Student: The target is a DUF7907 domain-containing protein from Talaromyces.

Target sequence: MRFSTISLLSLAAAAPVLGQNNGTYLKTHAGKYLGYTMVSRGIMIGLAVDGQSKASKASINSKGNLEIEIEGGESKAGMSLSDISGGPGNLSEVLIGYETPTKGFTFDQNGGLTLDEERFHGFFACREGGEEGQMYWATEETKTPDGCEKLSFAKVA

Starting binder: SREEIKREIRRLIREIEAILAANPGGHPRARLIFRILQYYFRKSQENEAILRFVLDPLRALLAELRQ

Folding the sequences together gives this model.
Amino acid sequence: MRFSTISLLSLAAAAPVLGQNNGTYLKTHAGKYLGYTMVSRGIMIGLAVDGQSKASKASINSKGNLEIEIEGGESKAGMSLSDISGGPGNLSEVLIGYETPTKGFTFDQNGGLTLDEERFHGFFACREGGEEGQMYWATEETKTPDGCEKLSFAKVA
Amino acid sequence: SREEIKREIRRLIREIEAILAANPGGHPRARLIFRILQYYFRKSQENEAILRFVLDPLRALLAELRQ
Repeated sequence: MRFSTISLLSLAAAAPVLGQNNGTYLKTHAGKYLGYTMVSRGIMIGLAVDGQSKASKASINSKGNLEIEIEGGESKAGMSLSDISGGPGNLSEVLIGYETPTKGFTFDQNGGLTLDEERFHGFFACREGGEEGQMYWATEETKTPDGCEKLSFAKVA
Repeated sequence: SREEIKREIRRLIREIEAILAANPGGHPRARLIFRILQYYFRKSQENEAILRFVLDPLRALLAELRQ
């Protein structure tokens, strides 16, 4: 965990304490937030949730992994874009915390979440699936499957 | 042993597959959990700790599907 800022007055304050760079909420234009749920012991998936109260703070570490706060912020887990196909339109599962985290996530100049991966063709949330709001990703350019919405996450200021 | 765990996992997979096949449009949450567990089973044939991790959720899933 890294604290990015100590003000010049920090000698008086004595702490590179701040959690402000440890995470922020991510939100789509349509008002959905990035979150997660545990669908079985040890199995977590990404969700697009309604409302910041259900959302999870996220950050990008020095390896380019997107890390999600879990268990009330007591720990973090990385996002993995799995090869597990089986979602609507053969979209692939987005897992939290079980596999080697996906590398190459960044925030662009406008705070938008991007991924430097040639196979990455967007995140989606779909009504049909294992969980309401379950996130998926596309391995190739595709039209939005019926019952799904494309997710373009950006940092919440 | 690792081989005993794998054998039990394969048995659970076959039983779950049979139940899901009998209801092709049902159990979307169970199908999600099952897909993920099968994936980790395939990836972790040599890791007993991960095999044990997969075993208990498969047992729980089968028990739930039998209700």

Tutor: Every structure and effect on binding here comes from computational prediction, not measurement.

Student: The first trial is Y40R, where the binder's Tyr40 rests against target Tyr98. Does predicted binding go down?

Tutor: Yes, sharply. No reliable binding arrangement emerges, and the starting design remains the parent. A charged side chain probably makes a poor partner for that ring.

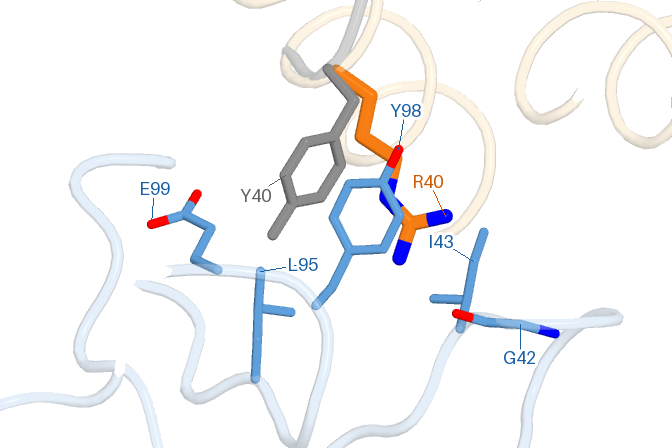
Y40R overlaid on the parent's pose near target Leu95 and Tyr98, with old side chains gray, new ones orange and target residues blue. In every panel, a dashed line is a polar contact in that particular model; a bond that most other predictions lack is treated as absent in the text.

Student: Do F53I and D56L do anything? Phe53 touches target Arg41 and Gly42, while Asp56 has no stable contact.

Tutor: Yes, they greatly weaken predicted binding, leaving the binder's placement uncertain. Losing the flat ring may matter, but either mutation could be responsible.

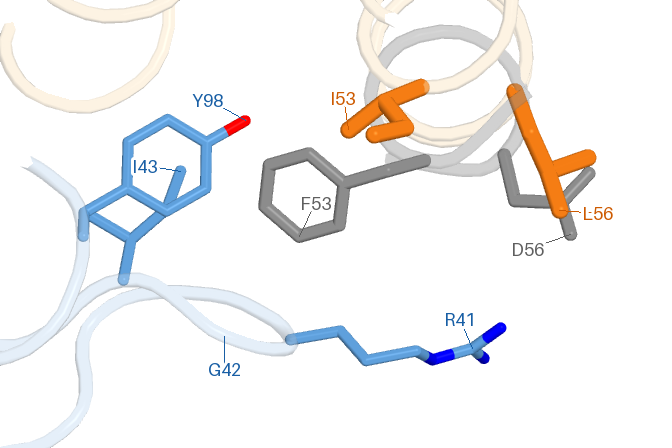
F53I and D56L near target Arg41, Gly42 and Ile43.

Student: Leu32 touches target Gly130 and Gln134. Arg35 lies against target Ile84 and Gly86 and forms a salt bridge with Glu93. What is the predicted effect of L32I with R35Q?

Tutor: Negative, strongly so, with no convincing complex. Glutamine cannot form that salt bridge, though reshaping residue 32 may also contribute.

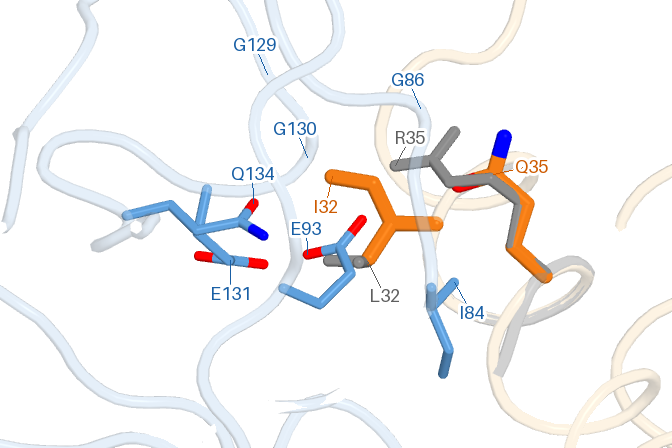
L32I and R35Q overlaid on the parent's pose near target Glu93, Gly130 and Gln134.

Student: Pro57 only grazes target Ser40. Does P57T improve on the parent?

Tutor: Yes, predicted binding improves, making this the new parent. Threonine also just grazes Ser40, but binder Lys43 gains a salt bridge with target Asp83. Removing proline from the third helix may help indirectly.

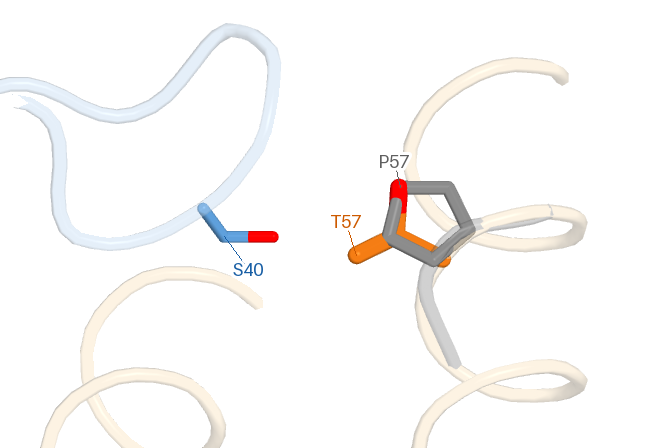
P57T beside target Ser40, with the old binder overlaid on the new pose.

Student: Do I19A, Y40I, I50G and A60D help or hurt? Tyr40 touches target Tyr98, Ile50 touches target Glu99, and the others lack lasting contacts.

Tutor: Neither, by prediction, so the parent stays. Ile40 still meets Tyr98, suggesting that a nonpolar side chain can suffice there. Asp60 pairs with target Arg41, perhaps offsetting the loss of the Glu99 contact and Lys43's salt bridge.

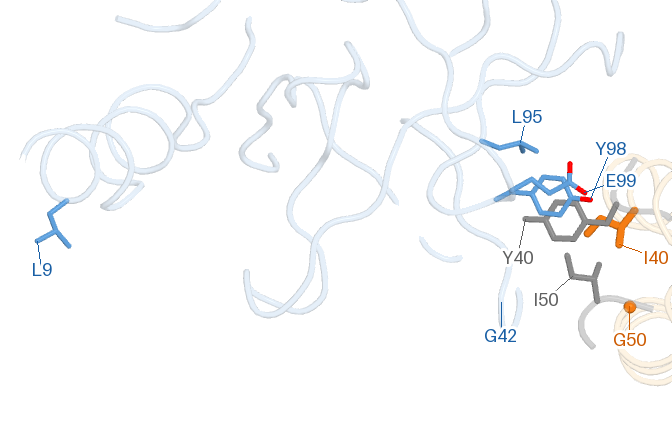
Y40I and I50G near target Tyr98 and Glu99.

Student: Next come R35K, L37F, K43Y and I50T. The old residues meet target Glu93, Ile43, Asp83 and Glu99, respectively. Does predicted binding drop?

Tutor: Yes, steeply, and no dependable pose remains. Tyrosine removes the charge facing Asp83, and phenylalanine might crowd Ile43, but the four effects cannot be separated.

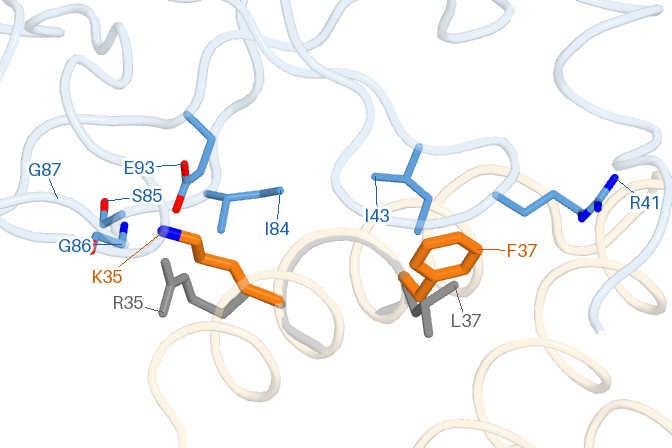
R35K and L37F overlaid on the parent's pose near target Ile43 and Glu93.

Student: Do R29Y, Y39N, Y40R and I50W change anything? Arg29 hydrogen-bonds to target Val39's backbone and pairs with Glu131. Tyr39 covers target Ser82, Ile84, Leu95 and Tyr98, while Tyr40 and Ile50 touch Tyr98 and Glu99.

Tutor: Yes, predicted binding is much weaker, without a settled pose. Y40R was already damaging alone, so this says little about the others.

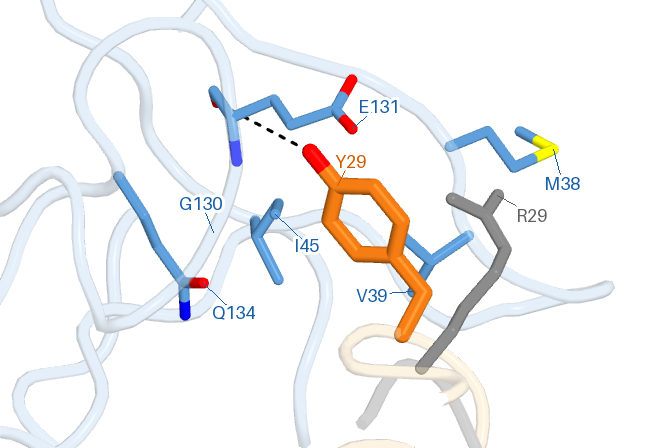
R29Y near target Val39 and Glu131.

Student: What is the effect of R29I, R35I, N47L and R59Q? Arg29 and Arg35 pair with target Glu131 and Glu93, Asn47 hydrogen-bonds to target Glu99, and Arg59 has no regular partner.

Tutor: Heavily negative in the prediction, with no trustworthy placement. Three polar partners of glutamates become hydrocarbons, which probably suits those acidic sites poorly.

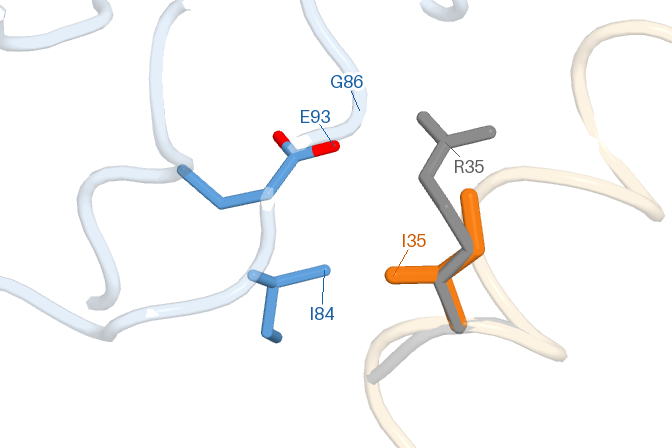
R35I overlaid on the parent's pose near target Ile84, Gly86 and Glu93.

Student: How does A18P with I33V, S44N and I50M compare with the parent? Ala18 has no stable contact. Ile33 touches target Val39 and Ser40, Ser44 hydrogen-bonds to target Tyr98, and Ile50 touches Glu99.

Tutor: Predicted binding improves, and all four carry forward. Their contacts are unchanged, while binder Leu32 now reaches target Ile45. The smaller valine may let the helix settle closer, but no mutation can be credited individually.

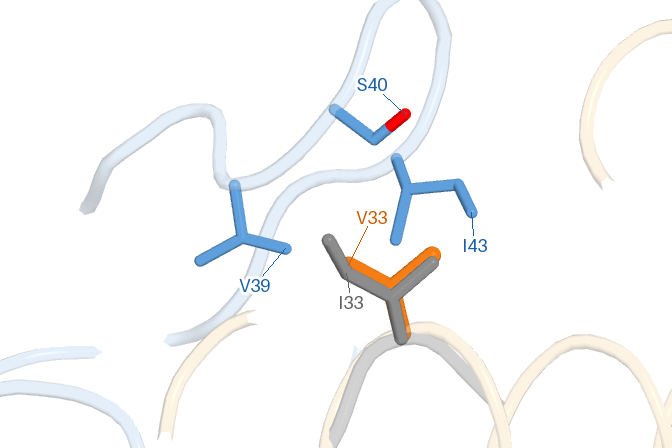
I33V beside target Val39, Ser40 and Ile43.

Student: Tyr39 now lies against target Ser82, Ile84 and Tyr98. Does Y39R help or hurt?

Tutor: It hurts predicted binding considerably. Arg39 keeps Ile84 and gains a salt bridge with target Asp83, but loses Ser82 and Tyr98. Binder Asn44 also loses its bond to Tyr98, and Leu32 leaves target Gln134. The charge pair apparently cannot replace the ring's broad coverage.

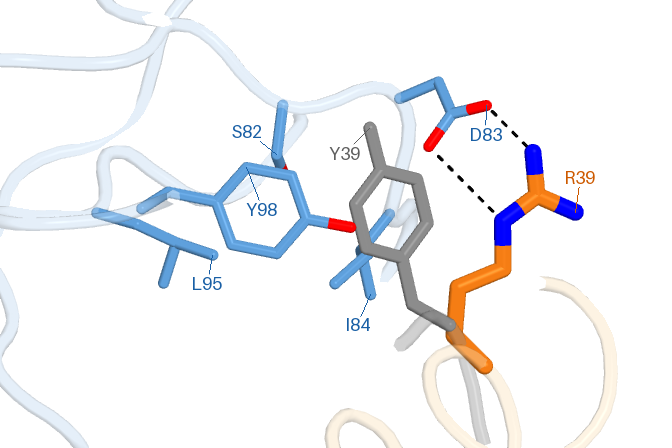
Y39R near target Asp83, Ile84 and Tyr98.

Student: Y39F changes that same tyrosine, and T57R replaces a threonine that brushes target Ser40 and Ile43. Together, do they lower predicted binding?

Tutor: No, it rises, and this becomes the parent. Phe39 keeps the tyrosine's contacts and adds target Asp83 and Leu95. Arg57 lies against target Arg41 despite their like charges, and binder Asp56 gains a salt bridge to Arg41. Either site could explain the gain.

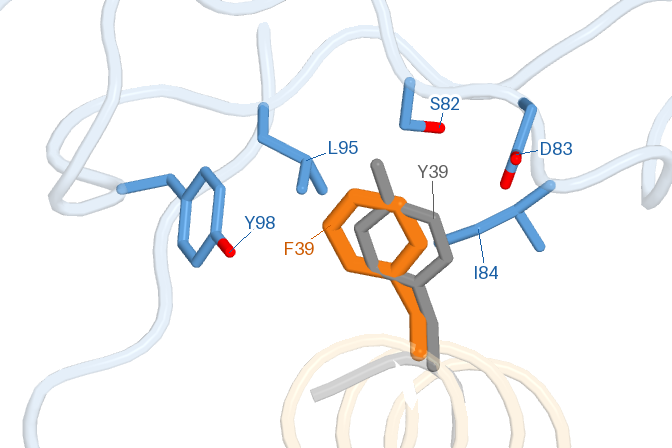
Y39F among target Ser82, Asp83, Ile84, Leu95 and Tyr98.

Student: Does F39Y alone do anything, given Phe39's contacts with those five target residues?

Tutor: Not really. Predicted binding is level, so Phe39 stays. Tyrosine keeps all but Asp83, and binder Met50 touches target Glu99. Either ring seems to serve, which points to T57R as the source of the previous gain.

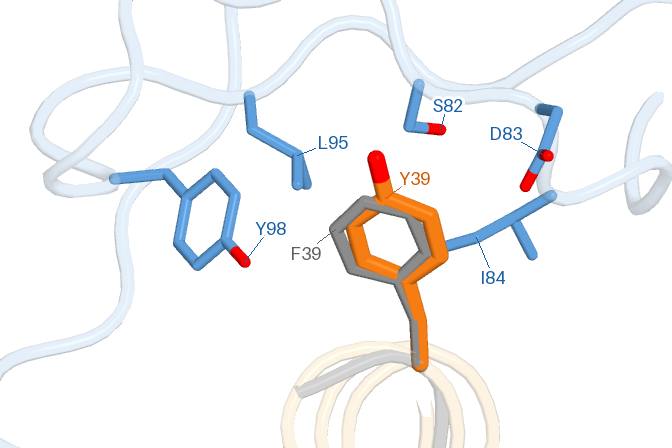
F39Y near target Ile84, Leu95 and Tyr98.

Student: And the effect of F39I, at the same patch?

Tutor: Strongly negative for predicted binding. Ile39 touches only target Ile84 and Glu93. Binder Arg35 shifts its contacts, Arg42 loses its salt bridge with target Asp83, and Leu32 leaves target Ile45. Being nonpolar seems insufficient without a ring's reach.

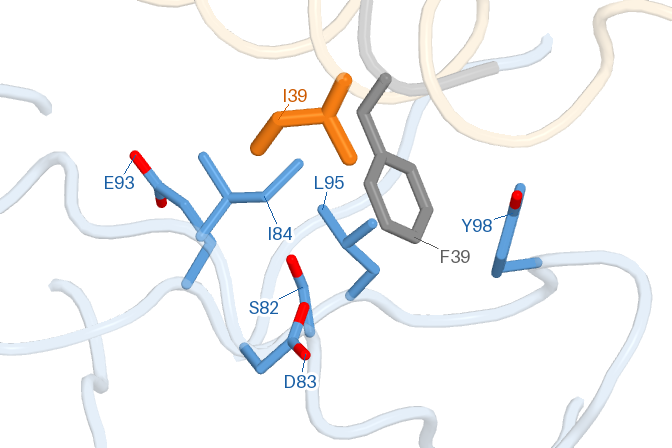
F39I near target Ile84, Glu93, Leu95 and Tyr98.

Student: Does F39Q with F53L improve on the parent? Phe39 covers that patch, and Phe53 touches target Gly42 and Ile43.

Tutor: No, predicted binding declines a great deal. Gln39 retains only target Ile84, and Leu53 merely skims target Arg41. Binder Ile36 and Tyr40 pick up contacts, but these apparently cannot compensate for losing two rings.

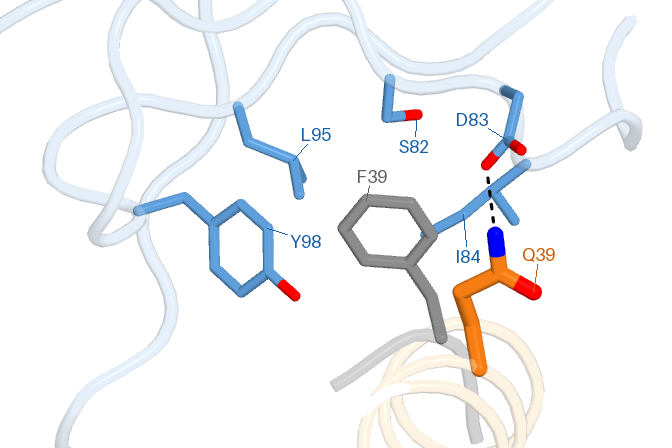
F39Q near target Ile84, Leu95 and Tyr98.

Student: Do F39Y, N44S, R57E and R59K help or hurt? Phe39 covers its usual patch, Asn44 hydrogen-bonds to target Tyr98, Arg57 touches target Arg41, and Arg59 has no steady partner.

Tutor: They hurt predicted binding, though less drastically. Glu57 forms a salt bridge with Arg41, but binder Asp56 loses its own, and Ser44 makes no hydrogen bond to Tyr98. F39Y was neutral alone, so the cause probably lies among the other three.

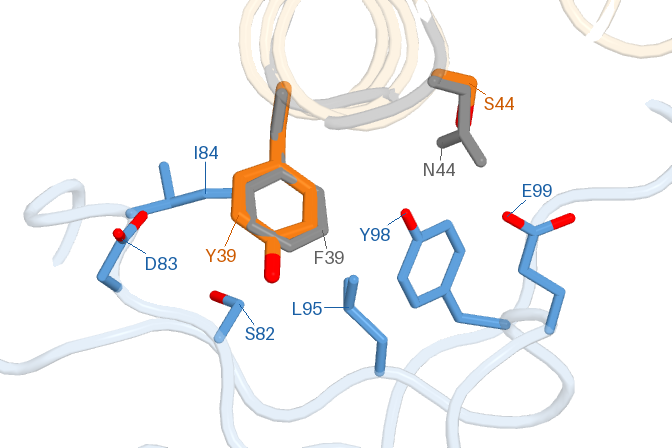
F39Y and N44S near target Leu95, Tyr98 and Glu99.

Student: With R35Q, I36L, F53V and R57E, does predicted binding fall? Arg35 pairs with target Glu93, Ile36 touches target Ile43 and Leu95, Phe53 meets Gly42 and Ile43, and Arg57 meets Arg41.

Tutor: Yes, by a wide margin, and no credible pose is found. Arg35 and Phe53 both changed in earlier setbacks, making them plausible but unproven causes.

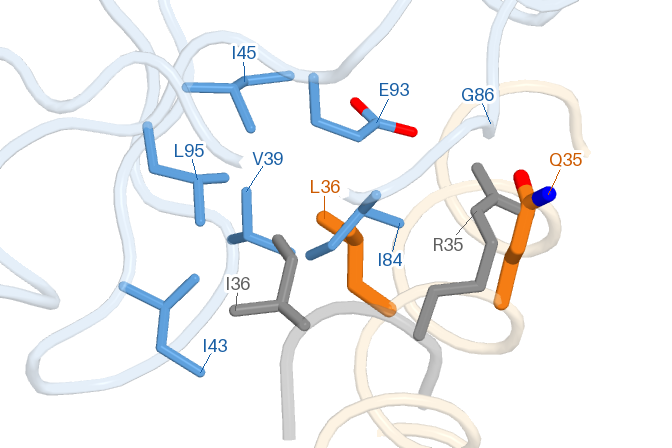
I36L and R35Q near target Ile43, Glu93 and Leu95.

Student: Do R35S and D56G do anything? The old residues form salt bridges with target Glu93 and Arg41.

Tutor: Yes, they weaken predicted binding severely. The binder adopts a different pose, with Ser35 skimming target Val39, Ser40 and Ile43, and Gly56 making no stable contact. The two bridges may help fix its orientation.

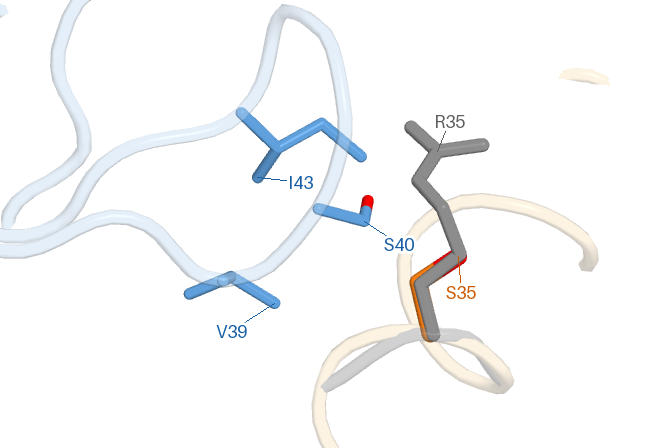
R35S near target Val39, Ser40 and Ile43, with the old binder overlaid on the new pose.

Student: Which design is best overall?

Tutor: The one carrying A18P, I33V, Y39F, S44N, I50M and P57R. It has a confidently modelled interface and is predicted to bind far better than the start.

Final binder: SREEIKREIRRLIREIEPILAANPGGHPRARLVFRILQFYFRKNQENEAMLRFVLDRLRALLAELRQ

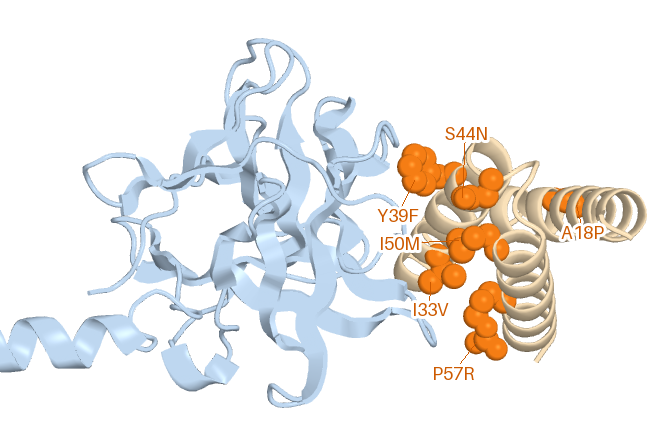
The final complex, with the target pale blue, the binder pale orange and side chains that differ from the start as orange spheres.

Student: What does this target want from a binder?

Tutor: The predictions favor a nonpolar face on the second helix. The clearest preference is phenylalanine or tyrosine at binder position 39, spanning target Ile84, Leu95 and Tyr98. Binder Leu32, Val33, Ile36 and Leu37 pack around target Val39, Ile43 and Ile45, while position 40 appears to accept tyrosine or isoleucine.

Around that face, the favored design pairs binder Arg35 with target Glu93, Arg42 and Lys43 with Asp83, and Asp56 with Arg41. Binder Arg29, Asn44 and Asn47 hydrogen-bond to target Val39, Tyr98 and Glu99. Arginine seems preferred at 57, though charge does not explain why.

The predictions argue against arginine at 39 or 40, isoleucine at 39 and proline at 57. They also favor keeping Arg35 and Phe53, although those were only ever replaced alongside other mutations. An added salt bridge does not guarantee better predicted binding, especially when it costs aromatic packing.